# Designing a minibinder against dihydroorotase

The target is dihydroorotase from Dielma fastidiosa.

Target sequence: MKRVLIKNGILVDKHNDLHQVKKDILCEDGLITDIQDVINDENAQVIDAEGLYVSAGMIDIHMHNRLREAVMDVDKLGVYRGVTAMIECGSAAVDEADKFAAEAKAAKTKYYALLSGHSEHGFSKDMADMDVEKINPTHYLECFDRYPDIFLGIKVACSNTITNDQGYALVKKAKSIAKERCLPVTVHVGTFPPDPCGLVEFLEAGDVITHTYHGKEVSLFQKDGTPKRSFVRARNRGVLFDVGHGSASFCYPVAARAFHKGFTPDLISTDIRLSNINGPAYSLAIVMSKCMAMGMNLLDVVDCVTYRAAKTYHLDMLGEIKIGKSADFTFFDIKEVNLELEDCYYNLQKVSQCIVPEKVMVSGGGESELYQCTEGYSKA

Starting binder sequence: SLEEFQEKVRQTFKELAEKYSIEEVIEMFKAFRRFNHEKGSSQKNLEFLDEFDDEEDLFNFIDQ

Computed backbone of the complex, before any changes:
């Protein structure tokens, strides 16, 4: 579609002052060209969004679809699940950069990666081969220069089983490399060692901590939900805190107490993969709905997966309903429900409102394409 | 002990990975993790199982 008119949608964009307002959107050659209370255009293909909310295309900054043999259709994690852009978060290695770039170009969903900061090779059978001295900065800089629209930074998985006692050295090295191109580092915090309180001190404004609300022994929070001082200082420096739900990285009691203390996430993401696609993560929309159930409003949860996500990873054309931006949209309903959903520790939370993506529009190459959201929470 | 538990997990899931698909082994591990949490296994055993929130880490562990 070269000329598209979206009619009657309830627009949701906190940053651009679209606070659940009904307006029409005109798009041409894959770009937003007009936003008004009413637009009539006889030459446009009309999409009637009556009864639906419309946001900029939702961005999942933390997903995985790279495993040994069992790789899902990546668009089942993207356009068929309400997501128009997604970031493979650290499973892409520099020695597979050309292969990943080909996969990204073939996807219907806008598909990006953070390079692995702890291994230059694809999935290895021998984690004992992990060695910070084998990380060659030149290989990373060449990947960023060769594919600047695909590789958006470096991910370091700072967990005892992955990095052993090298976590600080790996983060420092990743930070040094990424800084040469003004790119962020995203850090997985998990099991001790290393202590996340010391690790976060290597991070700067724009860098990301993921798995913020995990239930593992060494928390980011005091028992009452008060953030430890290192993380207060980090947030004040501009370090960003991502949900990164995963299979073992989201704990309702931790999140609920932290939210009560005013420590809500800057970013929301799924860490979705084979092990959690059928629960407890399910989809970005479900993780957003869990955050709403703990007190975040719709404008804020949408902002976490649109404007803030795009700005964090320098996706300048994405994340906004604004003239001149890419015509990428998520069309969704909010259904009244009576659900009990699990966190990663088998705690149950009541969820009374569910975000349900219906369709998405993805734009590129002067055209726009519409996809029906056929994947996600099975009840839909 | 934790070391005995870790070795039993490695051996069990290594044998399962030789017989079953990756998807089947993941579902078996998820059921095993839930069982240990529900029965109230030791904190150290539970923390070890929780380290495999990435299924890649599970397969890397069993291949050692």
């Amino acid at each position: 579609m070269k000329r598209v008119l979206i009619k009657n949608g309830i627009l949701v964009d906190k940053h651009n002052d679209l606070h659940q307002v009904k307006k029409d959107i005109l798009c041409e050659d894959g770009l937003i060209t007009d936003i008004q209370d009413v637009i009539n255009d006889e030459n446009a293909q009309v999409i009637d969004a009556e009864g639906l909310y419309v946001s900029a295309g939702m961005i999942d900054i933390h997903m995985h679809n790279r495993l040994r043999e069992a790789v899902m259709d990546v668009d089942k994690l993207g356009v068929y699940r309400g997501v128009t852009a997604m970031i493979e978060c650290g499973s892409a290695a520099v020695d597979e950069a050309d292969k990943f770039a080909a996969e990204a170009k073939a996807a219907k969903t806008k598909y990006y990666a953070l390079l692995s900061g702890h291994s230059e090779h694809g999935f290895s059978k021998d984690m004992a081969d992990m060695d910070v001295e084998k990380i060659n900065p030149t290989h990373y800089l060449e990947c960023f220069d060769r594919y600047p629209d695909i590789f958006l930074g470096i991910k370091v998985a700072c967990s005892n089983t992955i990095t052993n006692d090298q976590g600080y050295a790996l983060v420092k090295k990743a930070k040094s490399i990424a800084k040469e191109r003004c790119l962020p580092v995203t850090v997985h915090v998990g099991t001790f060692p290393p202590d996340p309180c010391g690790l976060v001190e290597f991070l700067e404004a724009g860098d990301v901590i993921t798995h913020t609300y995990h239930g593992k022994e060494v928390s980011l929070f005091q028992k009452d939900g008060t953030p430890k001082r290192s993380f207060v200082r980090a947030r004040n420096r501009g370090v960003l805190f991502d949900v990164g739900h995963g299979s073992a990285s989201f704990c309702y009691p931790v999140a609920a107490r932290a939210f009560h203390k005013g420590f809500t996430p800057d970013l929301i993401s799924t860490d979705i993969r084979l092990s959690n696609i059928n629960g407890p993560a399910y989809s970005l929309a479900i993780v957003m709905s869990k955050c709403m159930a703990m007190g975040m409003n719709l404008l804020d949860v949408v902002d976490c997966v649109t404007y803030r996500a795009a700005k964090t990873y320098h996706l300048d054309m994405l994340g906004e309903i604004k003239i001149g931006k890419s015509a990428d949209f998520t069309f969704f309903d909010i259904k009244e429900v009576n659900l009990e959903l699990e966190d990663c520790y088998y705690n149950l939370q009541k969820v009374s409102q569910c975000i349900v993506p219906e369709k998405v529009m993805v734009s590129g190459g002067g055209e726009s394409e519409l996809y029906q959201c056929t994947e996600g929470y099975s009840k839909a | 002990s934790l070391e005995e538990f870790q070795e039993k997990v490695r051996q069990t899931f290594k044998e399962l990975a030789e017989k079953y698909s990756i998807e089947e082994v993941i579902e078996m591990f998820k059921a095993f993790r839930r069982f240990n949490h529900e029965k109230g296994s030791s904190q150290k055993n539970l923390e070890f199982l929780d380290e495999f929130d990435d299924e890649e880490d599970l397969f890397n562990f069993i291949d050692q």

Every structure and binding outcome here is a computational prediction, and none comes from an experiment.

## 1. E51K

Problem: Binder E51, in helix 3, rests against target T161 and T191. Is the E51K variant predicted to weaken or strengthen the association with the target?

Solution: It is predicted to do neither, so the starting design remains the running best. K51 keeps T191 but leaves T161. Elsewhere, binder K30 gains a hydrogen bond to the target G279 backbone, and binder E47 leaves target E217. Charge at position 51 seems to matter little in this design.

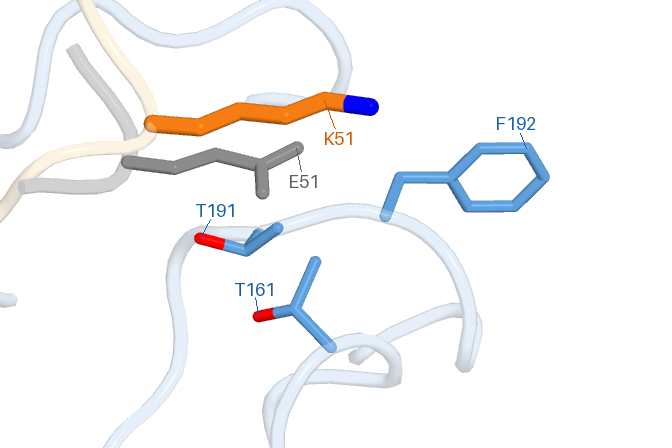
E51K with target T161, T191 and F192, showing the old side chain in gray, the new one in orange and target residues in blue. Here and below, any dashes link polar atoms that lie close in one sampled model; the description keeps to bonds found in a majority of the models.

## 2. I26Y and E51Q

Problem: Binder I26, in helix 2, lies against target L274 and S275, while binder E51 touches target T161 and T191. Would the variant with I26Y and E51Q be expected to bind less well than the running best?

Solution: Yes, weaker binding is predicted, and both changes are dropped. The binder shifts, and Y26 keeps S275 but loses L274. Q51 hydrogen-bonds with target T191 and F192. The bulky tyrosine may fit poorly where isoleucine sat, though neither change is tested alone.

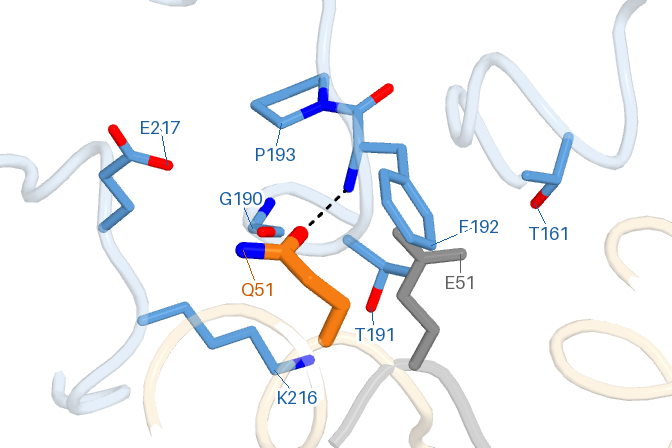
E51Q among target residues including T161, T191, F192 and K216.

## 3. Q43H

Problem: Binder Q43, in helix 3, only grazes target E217. Does Q43H make the modelled binder stickier to the target?

Solution: No, it is predicted to be about equally sticky, and the change is not kept. H43 finds no lasting partner. The binder shifts, losing hydrogen bonds from its R33 and R34 while its K30 and E55 gain contacts, which may offset the loss.

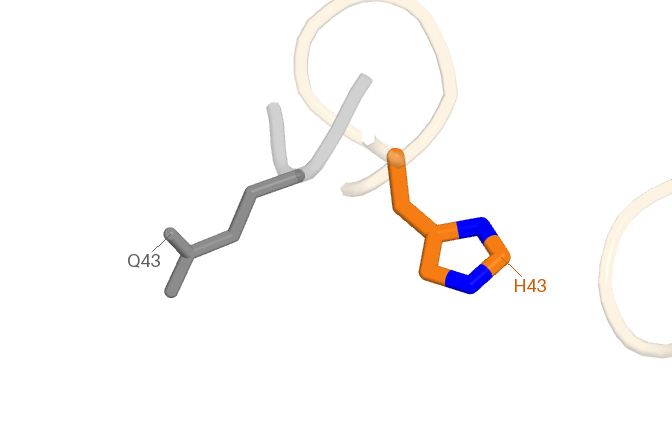
Q43H, with the old binder laid onto the new pose and no target residue near enough to draw.

## 4. R34W

Problem: Binder R34, in helix 2, forms a salt bridge with target E342 and leans on target Y346, to which its backbone also hydrogen-bonds. Say what R34W is predicted to do to the interaction.

Solution: It greatly loosens the predicted interaction and is discarded. The variant cannot be placed reliably on the target, so its contacts are unknown. A plausible cause is that uncharged tryptophan cannot replace the salt bridge.

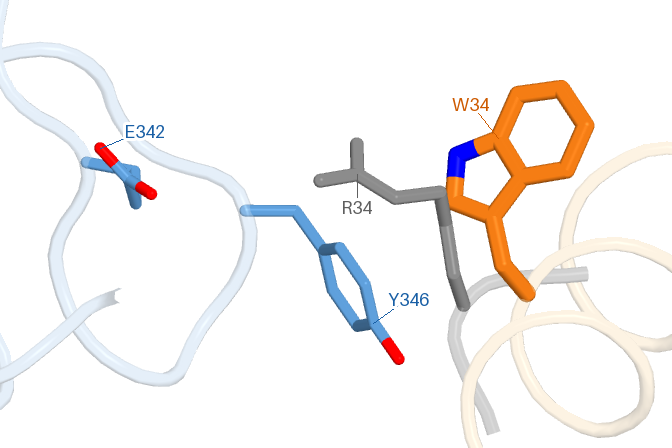
R34W beside target E342 and Y346.

## 5. E47M and Q64M

Problem: Binder E47, in helix 3, touches target E217, another negative residue. Binder Q64, at the chain's end, has no regular partner. Are E47M and Q64M together expected to weaken or strengthen the association?

Solution: They are expected to do neither, and the running best stands. M47 still touches E217, M64 stays free, and binder D57 loses contact with target I162. Removing the like-charge pairing brings no evident benefit in this combination.

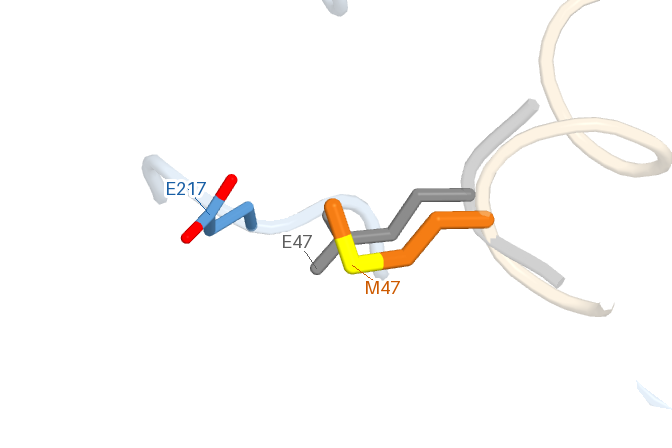
E47M beside target E217.

## 6. D57V

Problem: Binder D57, in helix 4, sits against target I162. Would the D57V variant be expected to bind less well than the running best?

Solution: No, better binding is predicted, and this variant becomes the running best. V57 nestles against target F123 and M127. These nonpolar side chains probably suit valine better than aspartate, whose charge is costly to withdraw from water.

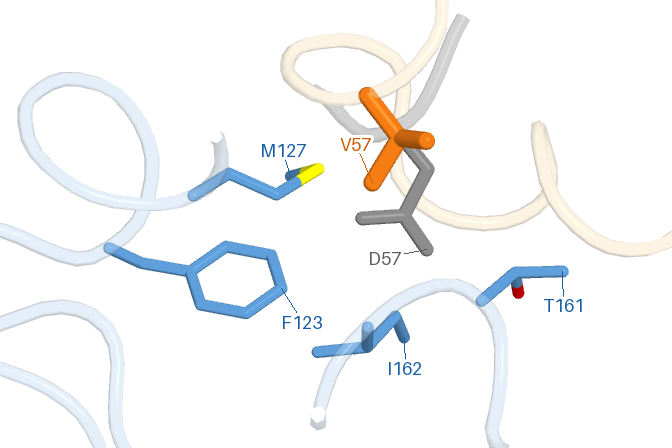
D57V among target F123, M127, T161 and I162.

## 7. R33K and D53N

Problem: Binder R33, in helix 2, touches target A248 and hydrogen-bonds to target Y346 and the S247 and C344 backbones. Binder D53, in helix 3, hydrogen-bonds to target S247, A248 and S249, near the target's negative D271. Do R33K and D53N make the modelled binder stickier?

Solution: No, it is predicted to be less sticky, and neither change is kept. K33 retains only the S247 bond. N53 contacts target S247 and S275, while binder E55 loses its salt bridge with target R273. Lysine probably cannot span several partners as arginine's broad tip does, although D53N may share the blame.

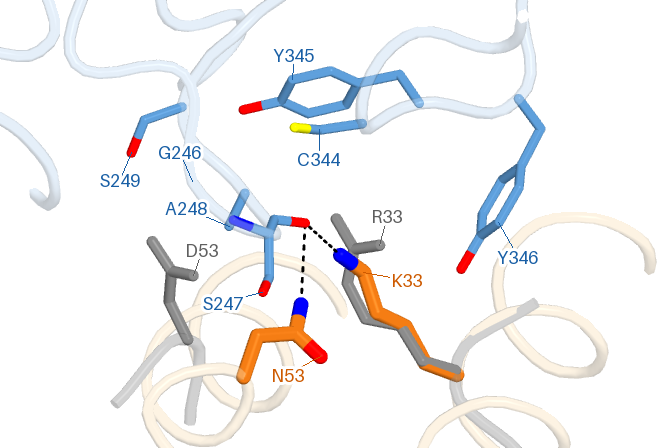
D53N and R33K with target residues including S247, A248, S249, C344 and Y346.

## 8. R34V

Problem: Binder R34 still pairs with target E342 and holds target Y346 through packing and a backbone hydrogen bond. What does R34V do to the computed interaction?

Solution: It loosens the computed interaction sharply, so R34 stays. V34 touches Y346, but the salt bridge and hydrogen bond are gone. With both a small and a large hydrophobic replacement faring badly, this position appears to need arginine's charge and reach.

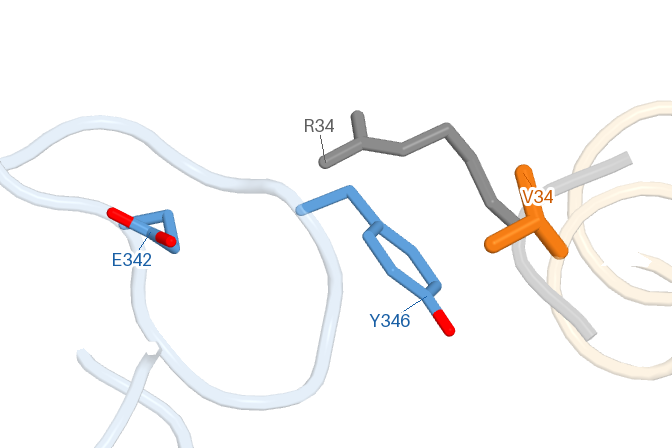
R34V beside target E342 and Y346.

## 9. E47D and F52L

Problem: Binder E47 now hydrogen-bonds to the backbone of target E217, close to that residue's negative charge. Binder F52, also in helix 3, makes no persistent target contact. Are E47D and F52L predicted to weaken or strengthen the association?

Solution: They strengthen it in the prediction, and both join D57V in the running best. D47 keeps the hydrogen bond and packs against target K216 and E217, with the like charges still close. Binder Q43, F48 and D50 gain contacts with target E217, T161 and K216 respectively, while binder D53 lets go of target A248 and S249. Helix 3 may be seating differently, but either change could be responsible.

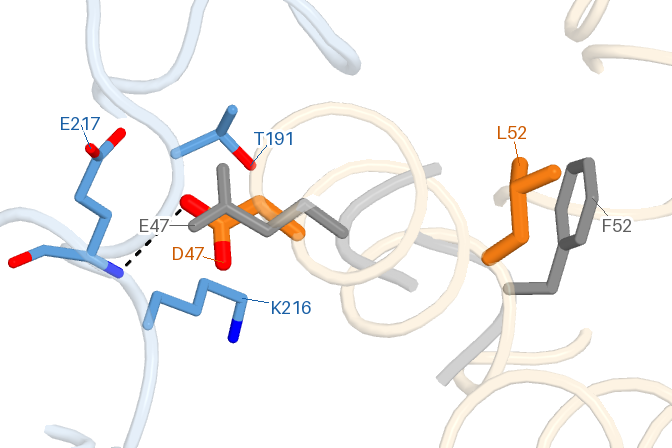
E47D and F52L with target T191, K216 and E217.

## 10. R34W and E55W

Problem: Binder R34 engages target E342 and Y346. Binder E55, in helix 4, lies against target L67, R273 and L274, hydrogen-bonding to target S275 and the L274 backbone. Would the variant with R34W and E55W be expected to bind less well than the running best?

Solution: Yes, weaker binding is predicted, and the pair is dropped. W34 keeps its Y346 contacts but lacks the salt bridge. W55 touches L67 and R273 without the former hydrogen bonds. Lost polar contacts are the likely cause, though R34W is harmful alone, so the effect of E55W is uncertain.

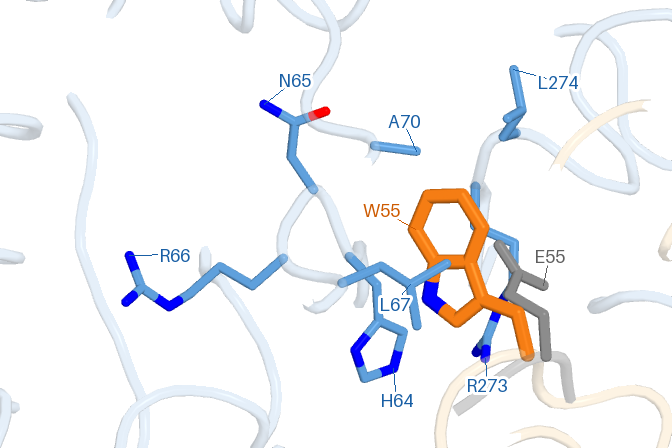
E55W among target residues including H64, L67, R273 and L274.

## 11. D53A

Problem: Binder D53 now rests on target S247, and its hydrogen bonds, to target S247 and S275, come only from its backbone. Does D53A make the modelled binder stickier?

Solution: Yes, it is predicted to be stickier, and D53A enters the running best. A53 keeps the S247 packing and the backbone bond to S275, and binder E55 regains its salt bridge with target R273. Alanine may help by removing a charged group that no longer has a bonding partner on the target.

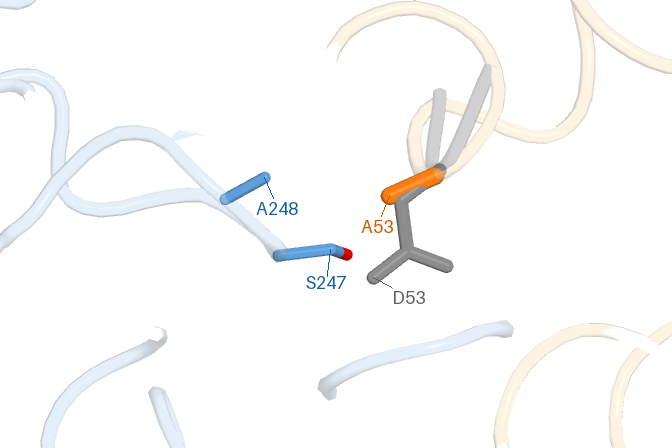
D53A beside target S247 and A248.

## 12. Q64M

Problem: In the running best, the binder's terminal Q64 touches target A128. Say what Q64M is expected to do to the interaction.

Solution: Nothing notable; the predicted interaction holds, and Q64 stays. M64 touches the same alanine, suggesting that this contact at the chain's end asks little of the side chain.

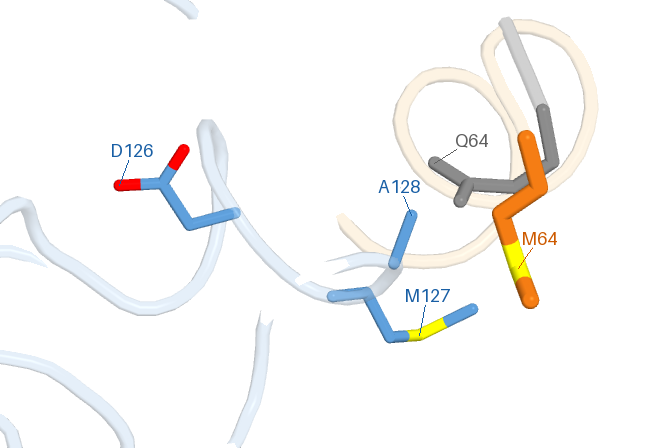
Q64M with target D126, M127 and A128.

## 13. E23A and N60W

Problem: Binder E23, in helix 2, touches target L274. Binder N60, in helix 4, lies against target S124 and M127 and hydrogen-bonds to their backbones. Do E23A and N60W weaken or strengthen the computed association?

Solution: They do neither in the prediction and are not carried forward. A23 loses touch with the target. W60 keeps the S124 bond and spreads across target F123, M127, M130 and I162, but binder V57 loses M127 and binder E51 loses I162. The ring may simply take over its neighbors' contacts, or the two changes may cancel.

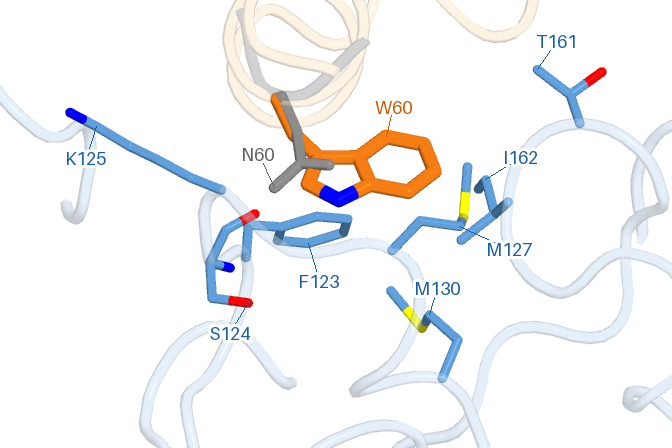
N60W among target residues including F123, S124, M127, M130 and I162.

## 14. E55D

Problem: Binder E55 forms a salt bridge with target R273, hydrogen-bonds to target L274 and S275, and touches target L67. Would the E55D variant be expected to bind less well than the running best?

Solution: No, comparable binding is predicted, and E55 stays. The shorter D55 gives up the salt bridge and the packing against L274 but preserves the hydrogen bonds, which may be the more important contacts here.

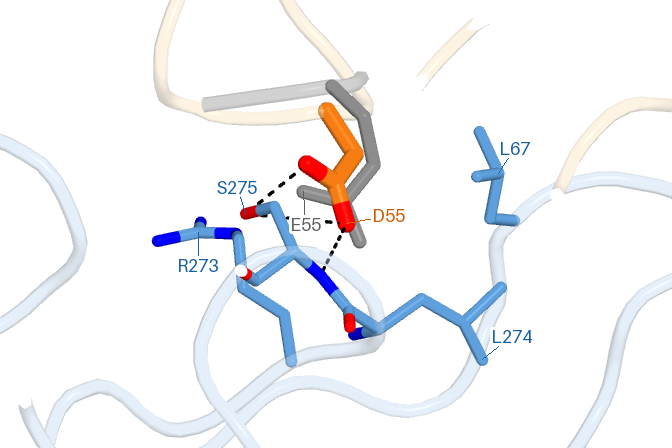
E55D with target L67, R273, L274 and S275.

## 15. Q11E and S42D

Problem: Neither binder Q11, in helix 1, nor binder S42, in a loop, has a lasting target contact. Do Q11E and S42D make the modelled binder stickier?

Solution: No, it is predicted to be about equally sticky, and the running best is unchanged. Neither new residue engages the target, so the added charges probably remain in water.

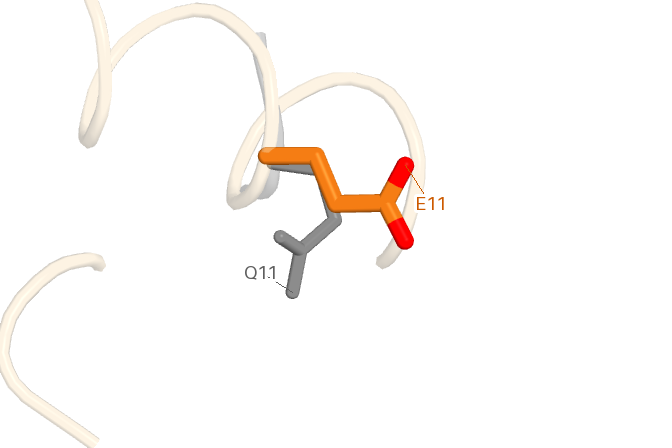
Q11E, with no target residue close enough to draw.

## What this target wants from a binder

The overall best is variant 11, which carries E47D, F52L, D53A and D57V. It is predicted to bind far better than the starting design, and its interface is modelled with confidence.

Its sequence: SLEEFQEKVRQTFKELAEKYSIEEVIEMFKAFRRFNHEKGSSQKNLDFLDELADEEVLFNFIDQ

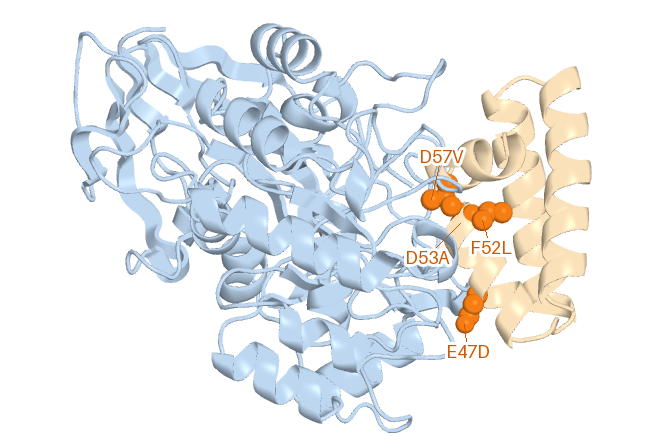
The whole final complex, with the target in pale blue, the binder in pale orange and the side chains that differ from the start as orange spheres.

On binder helix 2, the predictions most clearly favor arginine at position 34, reaching target E342 while resting on target Y346. They also lean toward keeping binder R33, which links target S247, C344 and Y346, and binder I26, against target L274, although both are tested only alongside other changes.

On binder helix 3, they favor small, uncharged alanine at position 53, beside target S247, and D47 and L52 as a pair. Binder E51 hydrogen-bonds to target S159, H188 and T191 in the final design, so its early tolerance of lysine may no longer apply.

On binder helix 4, they favor a nonpolar side chain such as valine at position 57, facing target F123, M127 and I162. Position 55 accepts either glutamate or aspartate, both of which hydrogen-bond to target L274 and S275.

The predictions argue against hydrophobic replacements for binder R34 and against aspartate at binder positions 53 and 57. They show no clear reward for methionine at the binder's end or for extra negative charge away from the interface.